# Fitting a nanobody to a bacterial DUF1292 protein

The site on this bacterial DUF1292 domain-containing protein posed a mixed chemical problem. Its strands offered aromatic and aliphatic side chains, while the surrounding loops and helices carried acids, a lysine and other polar groups. A binder had to cover the greasy surface without burying polar atoms that lacked a partner.

Target sequence: MEQSFVICIRNDDYPASLEKRKLYVKLHDPEAEKKNFIRVIDESGEDYLYPEEYFAGVELSDETRRAIMTDLAAQELRK

Starting nanobody: EVQVVESGGGLVQPGGSLRLSCAASGFILTKPGRAMGWYRQAPGNQHERVAIILSGGTTGYPDSVKGRFTISRDNAKNTGYLQMNSLKSEDTAVYYCAAIDRRSPEDFYWGQGTQVTVSS

Predicted structure:
Amino acid sequence: MEQSFVICIRNDDYPASLEKRKLYVKLHDPEAEKKNFIRVIDESGEDYLYPEEYFAGVELSDETRRAIMTDLAAQELRK
Amino acid sequence: EVQVVESGGGLVQPGGSLRLSCAASGFILTKPGRAMGWYRQAPGNQHERVAIILSGGTTGYPDSVKGRFTISRDNAKNTGYLQMNSLKSEDTAVYYCAAIDRRSPEDFYWGQGTQVTVSS
């Protein structure tokens, strides 16, 4: 399934849930986006809505995307 | 049942001020993961968020209203406010309050809206 990534640029009120300058998975939620929120899998491993201004969009090469997905899979195995 | 009720709209001349209120019931605005936002919609346009206040008190505004609009919250009354100063004709819209819970399947609760008209 196709997934997008964003970088956290603010974490006011959410310092335990989001780490600044860290990459997060953005899920498809166009209704939330119309309201200036995006749905993100945060440090808890679950998805939540966040103000869209807390993140910046990123464009990733196929190589970079593959490396990130490999790292996420490795983290899942350690749980 | 969650209810959100806006009030305080009206007709005002350019340069004037209005203060909108948003009373929430059945929804504690300061609970972690919650927020309150003000949105506006003029005919033929999309909704625009003009202010947000997070449960911890952090606020945010788009450039179009920054410095003119101020969101605040009275926690004891579970009521939010939008102070609108230096109003311009382009601020004419229906203003909606939203109670927001990013942890709930029903993420947004909306009021009925209050009309703000800025005209000479």
């Amino acid at each position: 399934m196709e997934q997008s990534f964003v970088i956290c640029i603010r974490n006011d009120d959410y310092p335990a849930s989001l780490e600044k300058r860290k990459l997060y998975v953005k899920l498809h939620d166009p209704e939330a986006e119309k309201k200036n929120f995006i749905r993100v899998i945060d440090e808890s491993g679950e998805d939540y809505l966040y103000p869209e201004e807390y993140f910046a969009g990123v464009e990733l090469s196929d190589e970079t995307r593959r490396a990130i997905m490999t790292d996420l899979a490795a983290q899942e195995l350690r749980k | 049942e969650v209810q959100v009720v806006e009030s305080g709209g009206g007709l005002v001349q350019p340069g004037g001020s209005l203060r909108l209120s948003c009373a929430a019931s059945g929804f504690i605005l300061t609970k972690p993961g919650r927020a309150m936002g003000w949105y506006r919609q003029a005919p033929g346009n999309q909704h625009e968020r003009v202010a947000i206040i997070l449960s911890g008190g952090t606020t945010g505004y788009p450039d179009s209203v920054k410095g003119r609009f101020t969101i605040s919250r009275d926690n004891a009354k579970n009521t939010g406010y939008l102070q609108m100063n230096s109003l311009k004709s382009e601020d004419t819209a229906v203003y909606y309050c939203a109670a927001i819970d990013r942890r709930s399947p029903e993420d947004f609760y909306w009021g009925q809206g209050t009309q703000v008209t800025v005209s000479s």

All structures and outcomes described here were computed, not measured. Residues are numbered sequentially along each chain, not by an antibody scheme, and belong to the binder unless marked as the target's.

In the starting model, CDR2 lay against target D12, D13 and Y14, while I52, I100 and F108 gathered around target F37. CDR3 also reached target R39 and the stretch from Y48 to Y50, and framework residues met target K35, N36 and E53. Each step made substitutions in the incumbent, the best design up to that point.

## Step 1: R102W and R103G

With R102W and R103G in CDR3, the variant scored below the starting design, which was kept. R102 had touched target Y14, L49 and Y50, hydrogen-bonding to the last, and R103 had rested on target Y48. The variant could not be placed reliably, and neither substitution could be blamed alone.

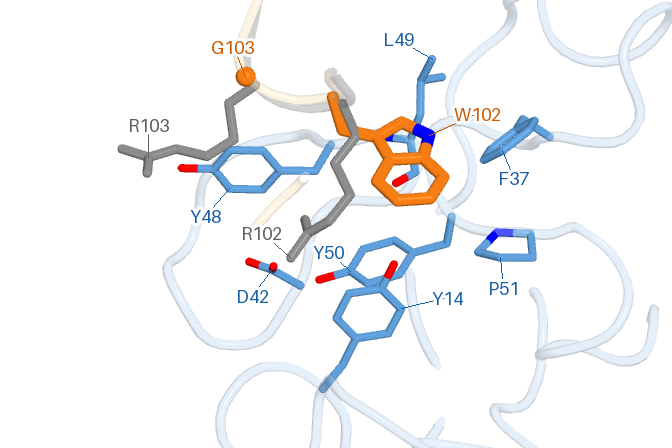
R102W and R103G laid onto the earlier pose, with old side chains in gray, new ones in orange and target residues, including Y14, Y48, L49 and Y50, in blue. The close-ups each come from a single predicted structure, whose polar contacts are dashed; the text follows the consensus of the predictions, so the two can differ.

## Step 2: G33N

G33N in CDR1 improved the modelled interface greatly and gave a new incumbent. Glycine had made no consistent contact, whereas asparagine lay against target Y48. R102 also gained hydrogen bonds to the backbone of target L49, through both its main chain and its side chain, although D107 lost its salt bridge to target R39 and its contact with target L49. Replacing a flexible glycine may have helped settle the neighbouring CDR3 against the strand.

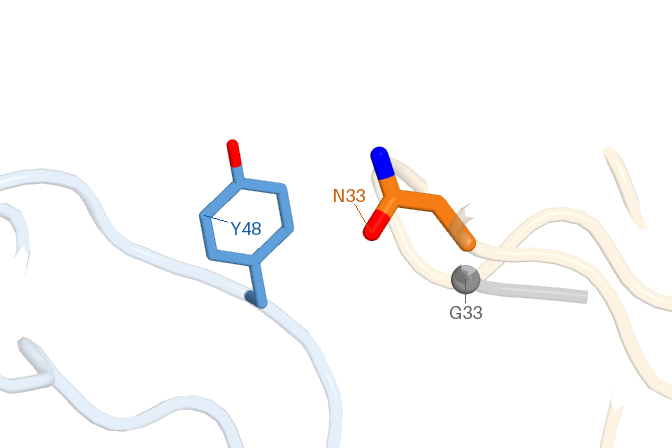
G33N beside target Y48.

## Step 3: L54K and T58H

The CDR2 pair L54K and T58H scored far below the incumbent and was dropped. L54 had covered target D13 and Y14, while T58 had touched target D12 and hydrogen-bonded to target D13. No dependable pose emerged. Although lysine looks complementary to an acidic loop, shape may have mattered more than charge here.

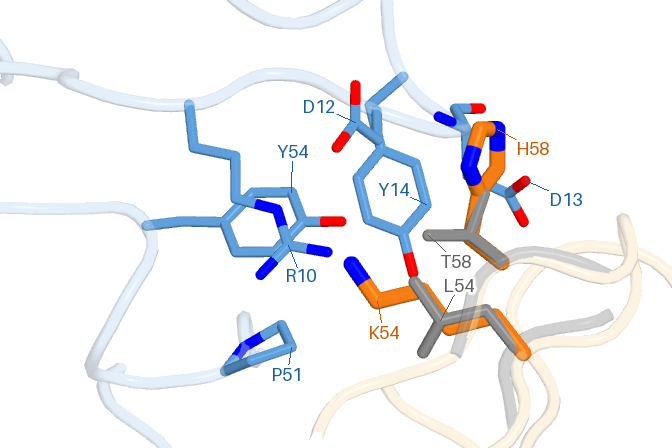
L54K and T58H laid onto the earlier pose, near target D12, D13 and Y14.

## Step 4: R103W

The modelled interface deteriorated sharply with R103W, which was discarded. Tryptophan still met target Y48, but the backbone hydrogen bond from position 103 to target R39 disappeared, as did the contact between N33 and target Y48. The bulky ring may have displaced its neighbour from a shared surface.

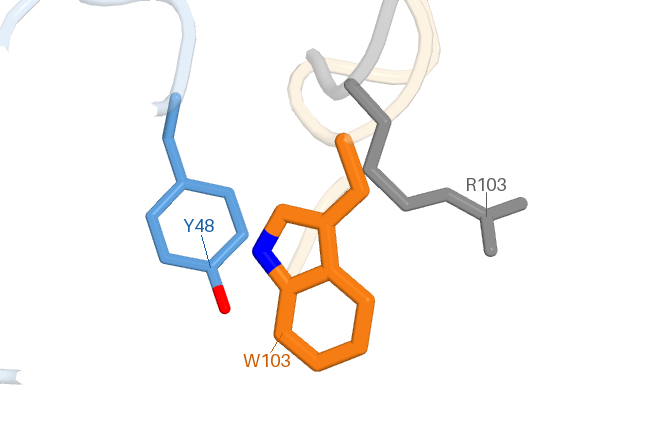
R103W beside target Y48.

## Step 5: R102Y

R102Y scored below the incumbent and was not kept. Tyrosine preserved arginine's hydrogen bond to target Y14 and reached target F37 and P51, but gave up the contact with target Y50 and the bonds to the target L49 backbone. Elsewhere, N33 left target Y48, L54 shifted toward target P51 and Y54, and E106 paired with target R39. The new contacts apparently did not repay the losses.

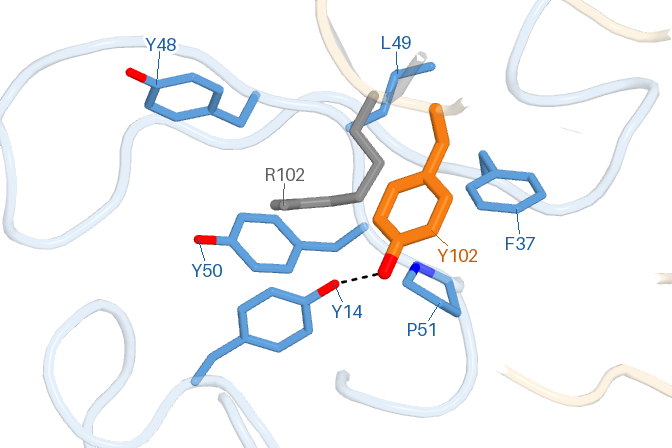
R102Y among target Y14, F37, L49 and P51.

## Step 6: R102V

With R102V the modelled interface deteriorated greatly, so arginine stayed. Valine touched only target L49 and made none of arginine's hydrogen bonds. N33 lost target Y48 and F108 lost target L49, though D107 regained its salt bridge. A short, branched side chain probably could not span the gap to target Y14.

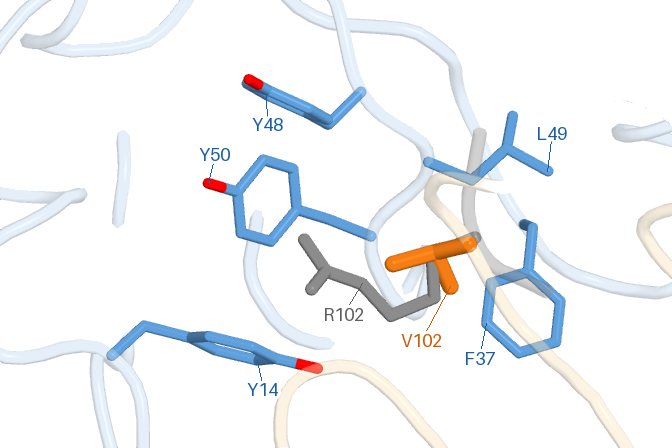
R102V near target Y14, L49 and Y50.

## Step 7: R102K

R102K scored far below the incumbent and was set aside. Lysine kept the charge, the hydrogen bond to target Y14 and the main-chain pairing with target L49, and the D107 salt bridge returned. Missing were the contact with target Y50 and the side-chain bond to the target L49 backbone. This suggested that arginine's flat guanidinium group, which donates hydrogen bonds in several directions, supplied something that charge alone could not.

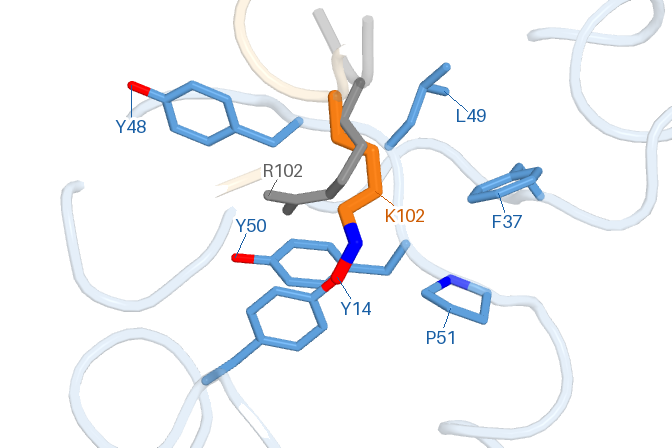
R102K near target Y14, L49 and Y50.

## Step 8: R102L

R102L made the modelled interface deteriorate severely and was rejected. The variant had no trustworthy pose, so its contacts could not be read. Leucine's side chain cannot donate hydrogen bonds, which fitted the idea that the polar links to target Y14 and L49 mattered.

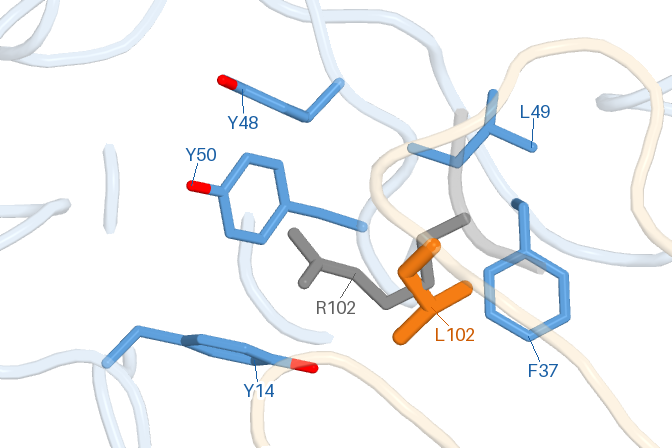
R102L with target Y14, F37, L49 and Y50.

## Step 9: I52T

I52T in CDR2 scored about level with the incumbent, and isoleucine was retained. Threonine only grazed target F37, where isoleucine had sat firmly. R49 lost its hydrogen bond to target N36 and R102 its contact with target Y50, while S104 gained bonds to target R39 and D47, and L54 reached target P51. These changes may have roughly cancelled.

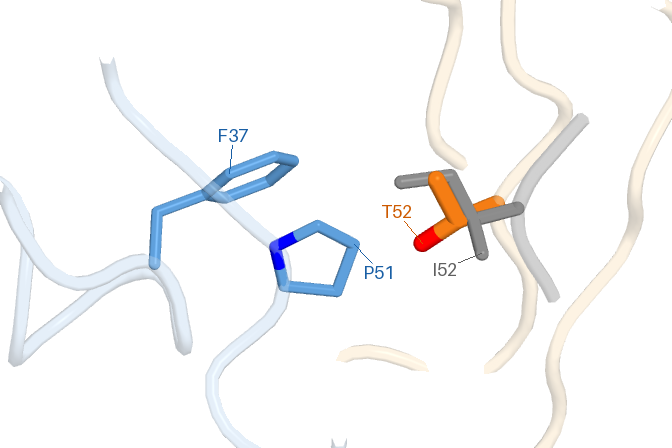
I52T near target F37 and P51.

## Step 10: R102F and S104Y

Together, R102F and S104Y scored far below the incumbent and were dropped. S104 had only brushed target R39 and L49, and the variant could not be positioned with confidence. Losing arginine's hydrogen bonds was a plausible cause, but the effect of the tyrosine could not be separated.

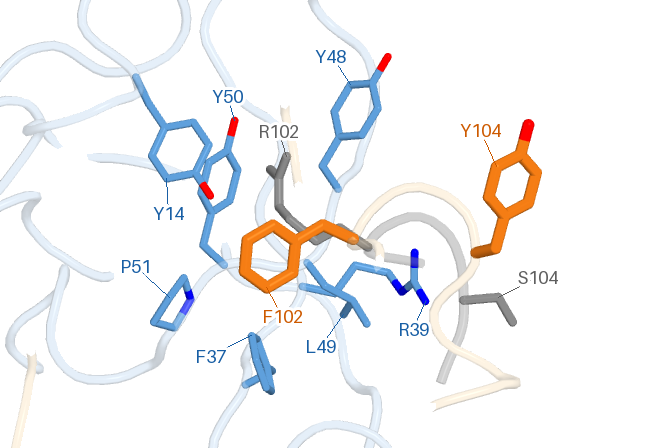
R102F and S104Y near target Y14, R39 and L49.

## Step 11: G56K and R102H

Combining G56K with R102H made the modelled interface deteriorate greatly, and the incumbent stood. The backbone of G56 had hydrogen-bonded to target D13, and R102 had bridged target Y14 and L49. With no reliable pose to inspect, disruption at either place remained possible.

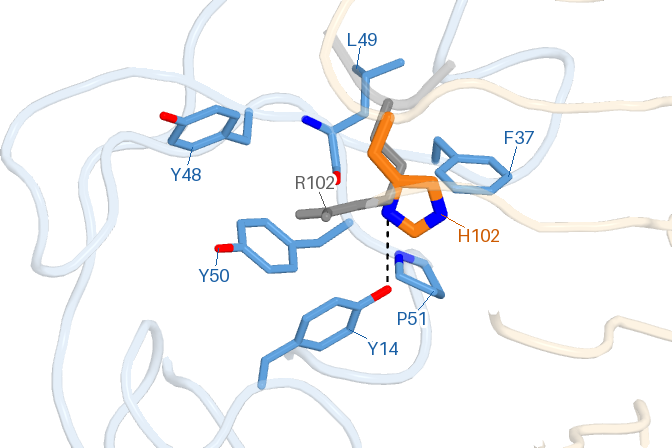
R102H near target Y14, L49 and Y50.

## Step 12: F108L

F108L in CDR3 scored far below the incumbent and was discarded. Phenylalanine had nestled among target K35, F37 and L49, whereas the leucine variant found no convincing placement. Hydrophobicity alone seemed insufficient, and the ring's size or flat face probably mattered.

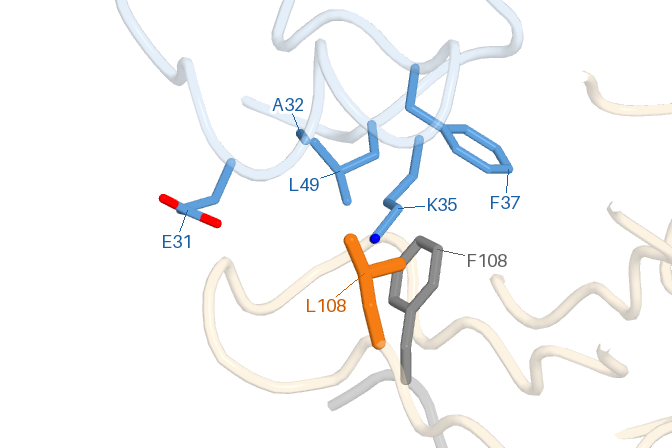
F108L among target K35, F37 and L49.

## Step 13: G60L

The modelled interface improved with G60L in CDR2, and this variant became the incumbent. Where glycine had made no lasting contact, leucine lay against target P51, E53 and Y54, and L54 now touched target P51 too. The likely benefit was covering unused, partly nonpolar surface while leaving existing contacts intact.

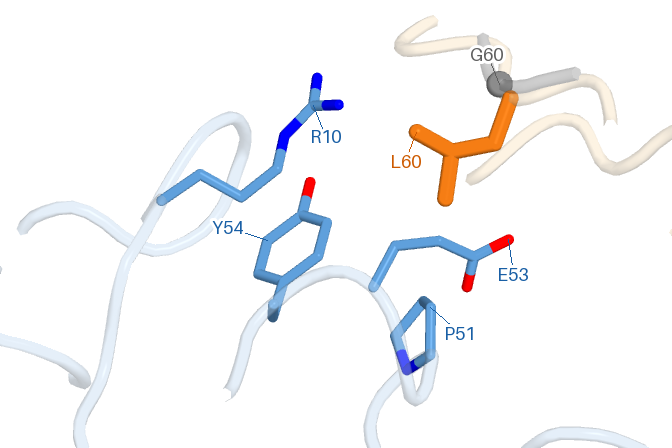
G60L near target P51, E53 and Y54.

## Step 14: R34H and P105V

R34H in CDR1 and P105V in CDR3 together scored above the incumbent, and both were carried forward. Position 34 had no persistent target contact before or after. Proline had touched target L49, whereas valine met the helix at target E31 and A32.

H47 gained a hydrogen bond to target K35, the G57 backbone bonded to target D13, and L54 reached target Y54. Meanwhile R102 lost target Y50 and F108 lost target K35. Valine offered the more direct explanation, but an indirect contribution from histidine could not be excluded.

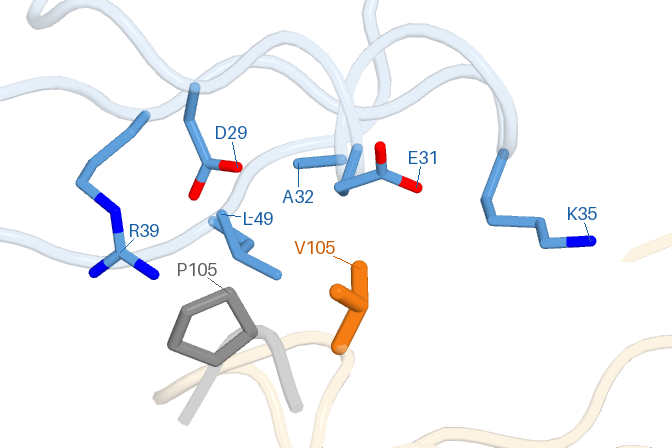
P105V near target E31, A32 and L49.

## Step 15: G56A and F108H

With G56A and F108H the modelled interface deteriorated, and neither was kept. Alanine preserved the backbone bond to target D13 and added packing there, while the backbones of S55 and T58 replaced that of G57 in bonding to the same aspartate. Histidine touched target K35 and F37 but not target L49, and H47 lost its bond to target K35. A smaller, more polar ring may have suited this patch less well, though neither substitution was tested alone.

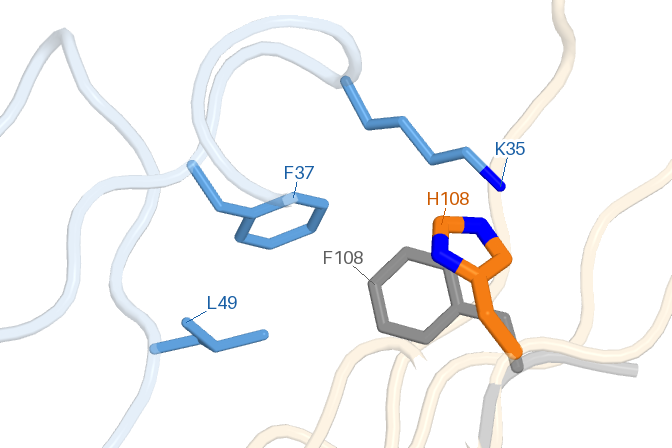
F108H among target K35, F37 and L49.

## Step 16: S55I and F108E

The variant carrying S55I and F108E scored far below the incumbent and was rejected. Position 55 skimmed target D13 with either side chain. Glutamate lost phenylalanine's contacts with target F37 and L49 and found no stable replacement. N33, H47 and L54 also lost their links to target Y48, K35 and D13, respectively. Putting a charge at a hydrophobic patch was the likelier cause, although the pairing left that unproven.

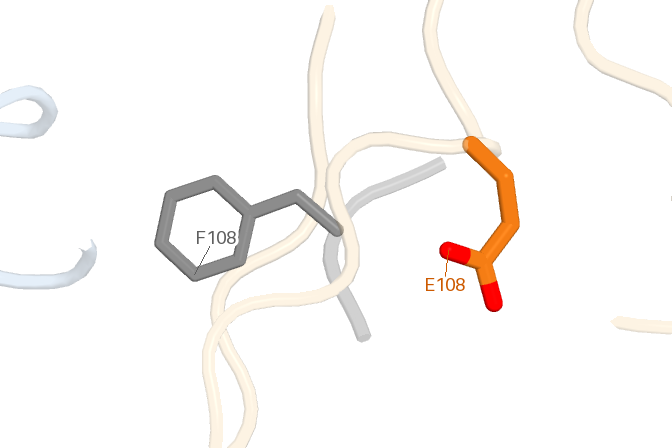
F108E, with the old binder laid onto the new pose.

## The resulting design

The best design came from step 14 and carried G33N, R34H, G60L and P105V. It scored far above the starting nanobody, and its interface was predicted with confidence.

Final sequence: EVQVVESGGGLVQPGGSLRLSCAASGFILTKPNHAMGWYRQAPGNQHERVAIILSGGTTLYPDSVKGRFTISRDNAKNTGYLQMNSLKSEDTAVYYCAAIDRRSVEDFYWGQGTQVTVSS

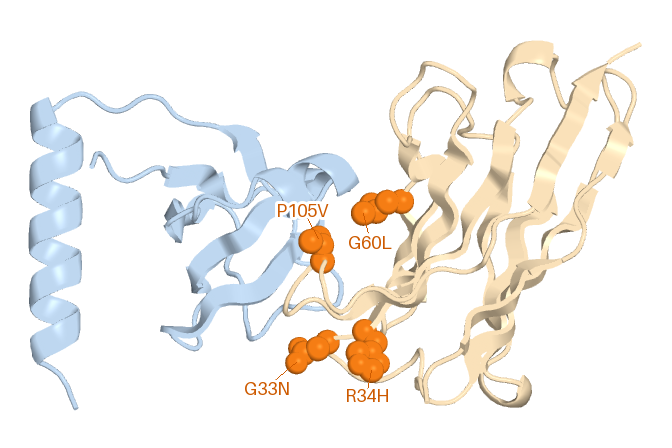
The whole final complex, with the target in pale blue, the binder in pale orange and side chains that differ from the start as orange spheres.

## What this target wants from a binder

The predictions favored arginine at 102, hydrogen-bonding to target Y14 and the backbone of target L49, and phenylalanine at 108, against target F37 and L49. Every variant that replaced either scored lower, even the conservative R102K and F108L.

Around these anchors, they favored modest side chains that reached unused surface: asparagine at 33 against target Y48, leucine at 60 against target P51 and Y54, and valine at 105, tested only alongside H34, against target E31 and A32. The best model also kept L54, G56, G57 and T58 around target D13, and framework contacts with target K35, N36 and E53. Position 52 accepted threonine without benefit.

The predictions argued against tryptophan at 103, lysine at 54 combined with histidine at 58, and smaller or more polar residues at 108. At the anchors, matching only charge or hydrophobicity was not enough to preserve predicted binding.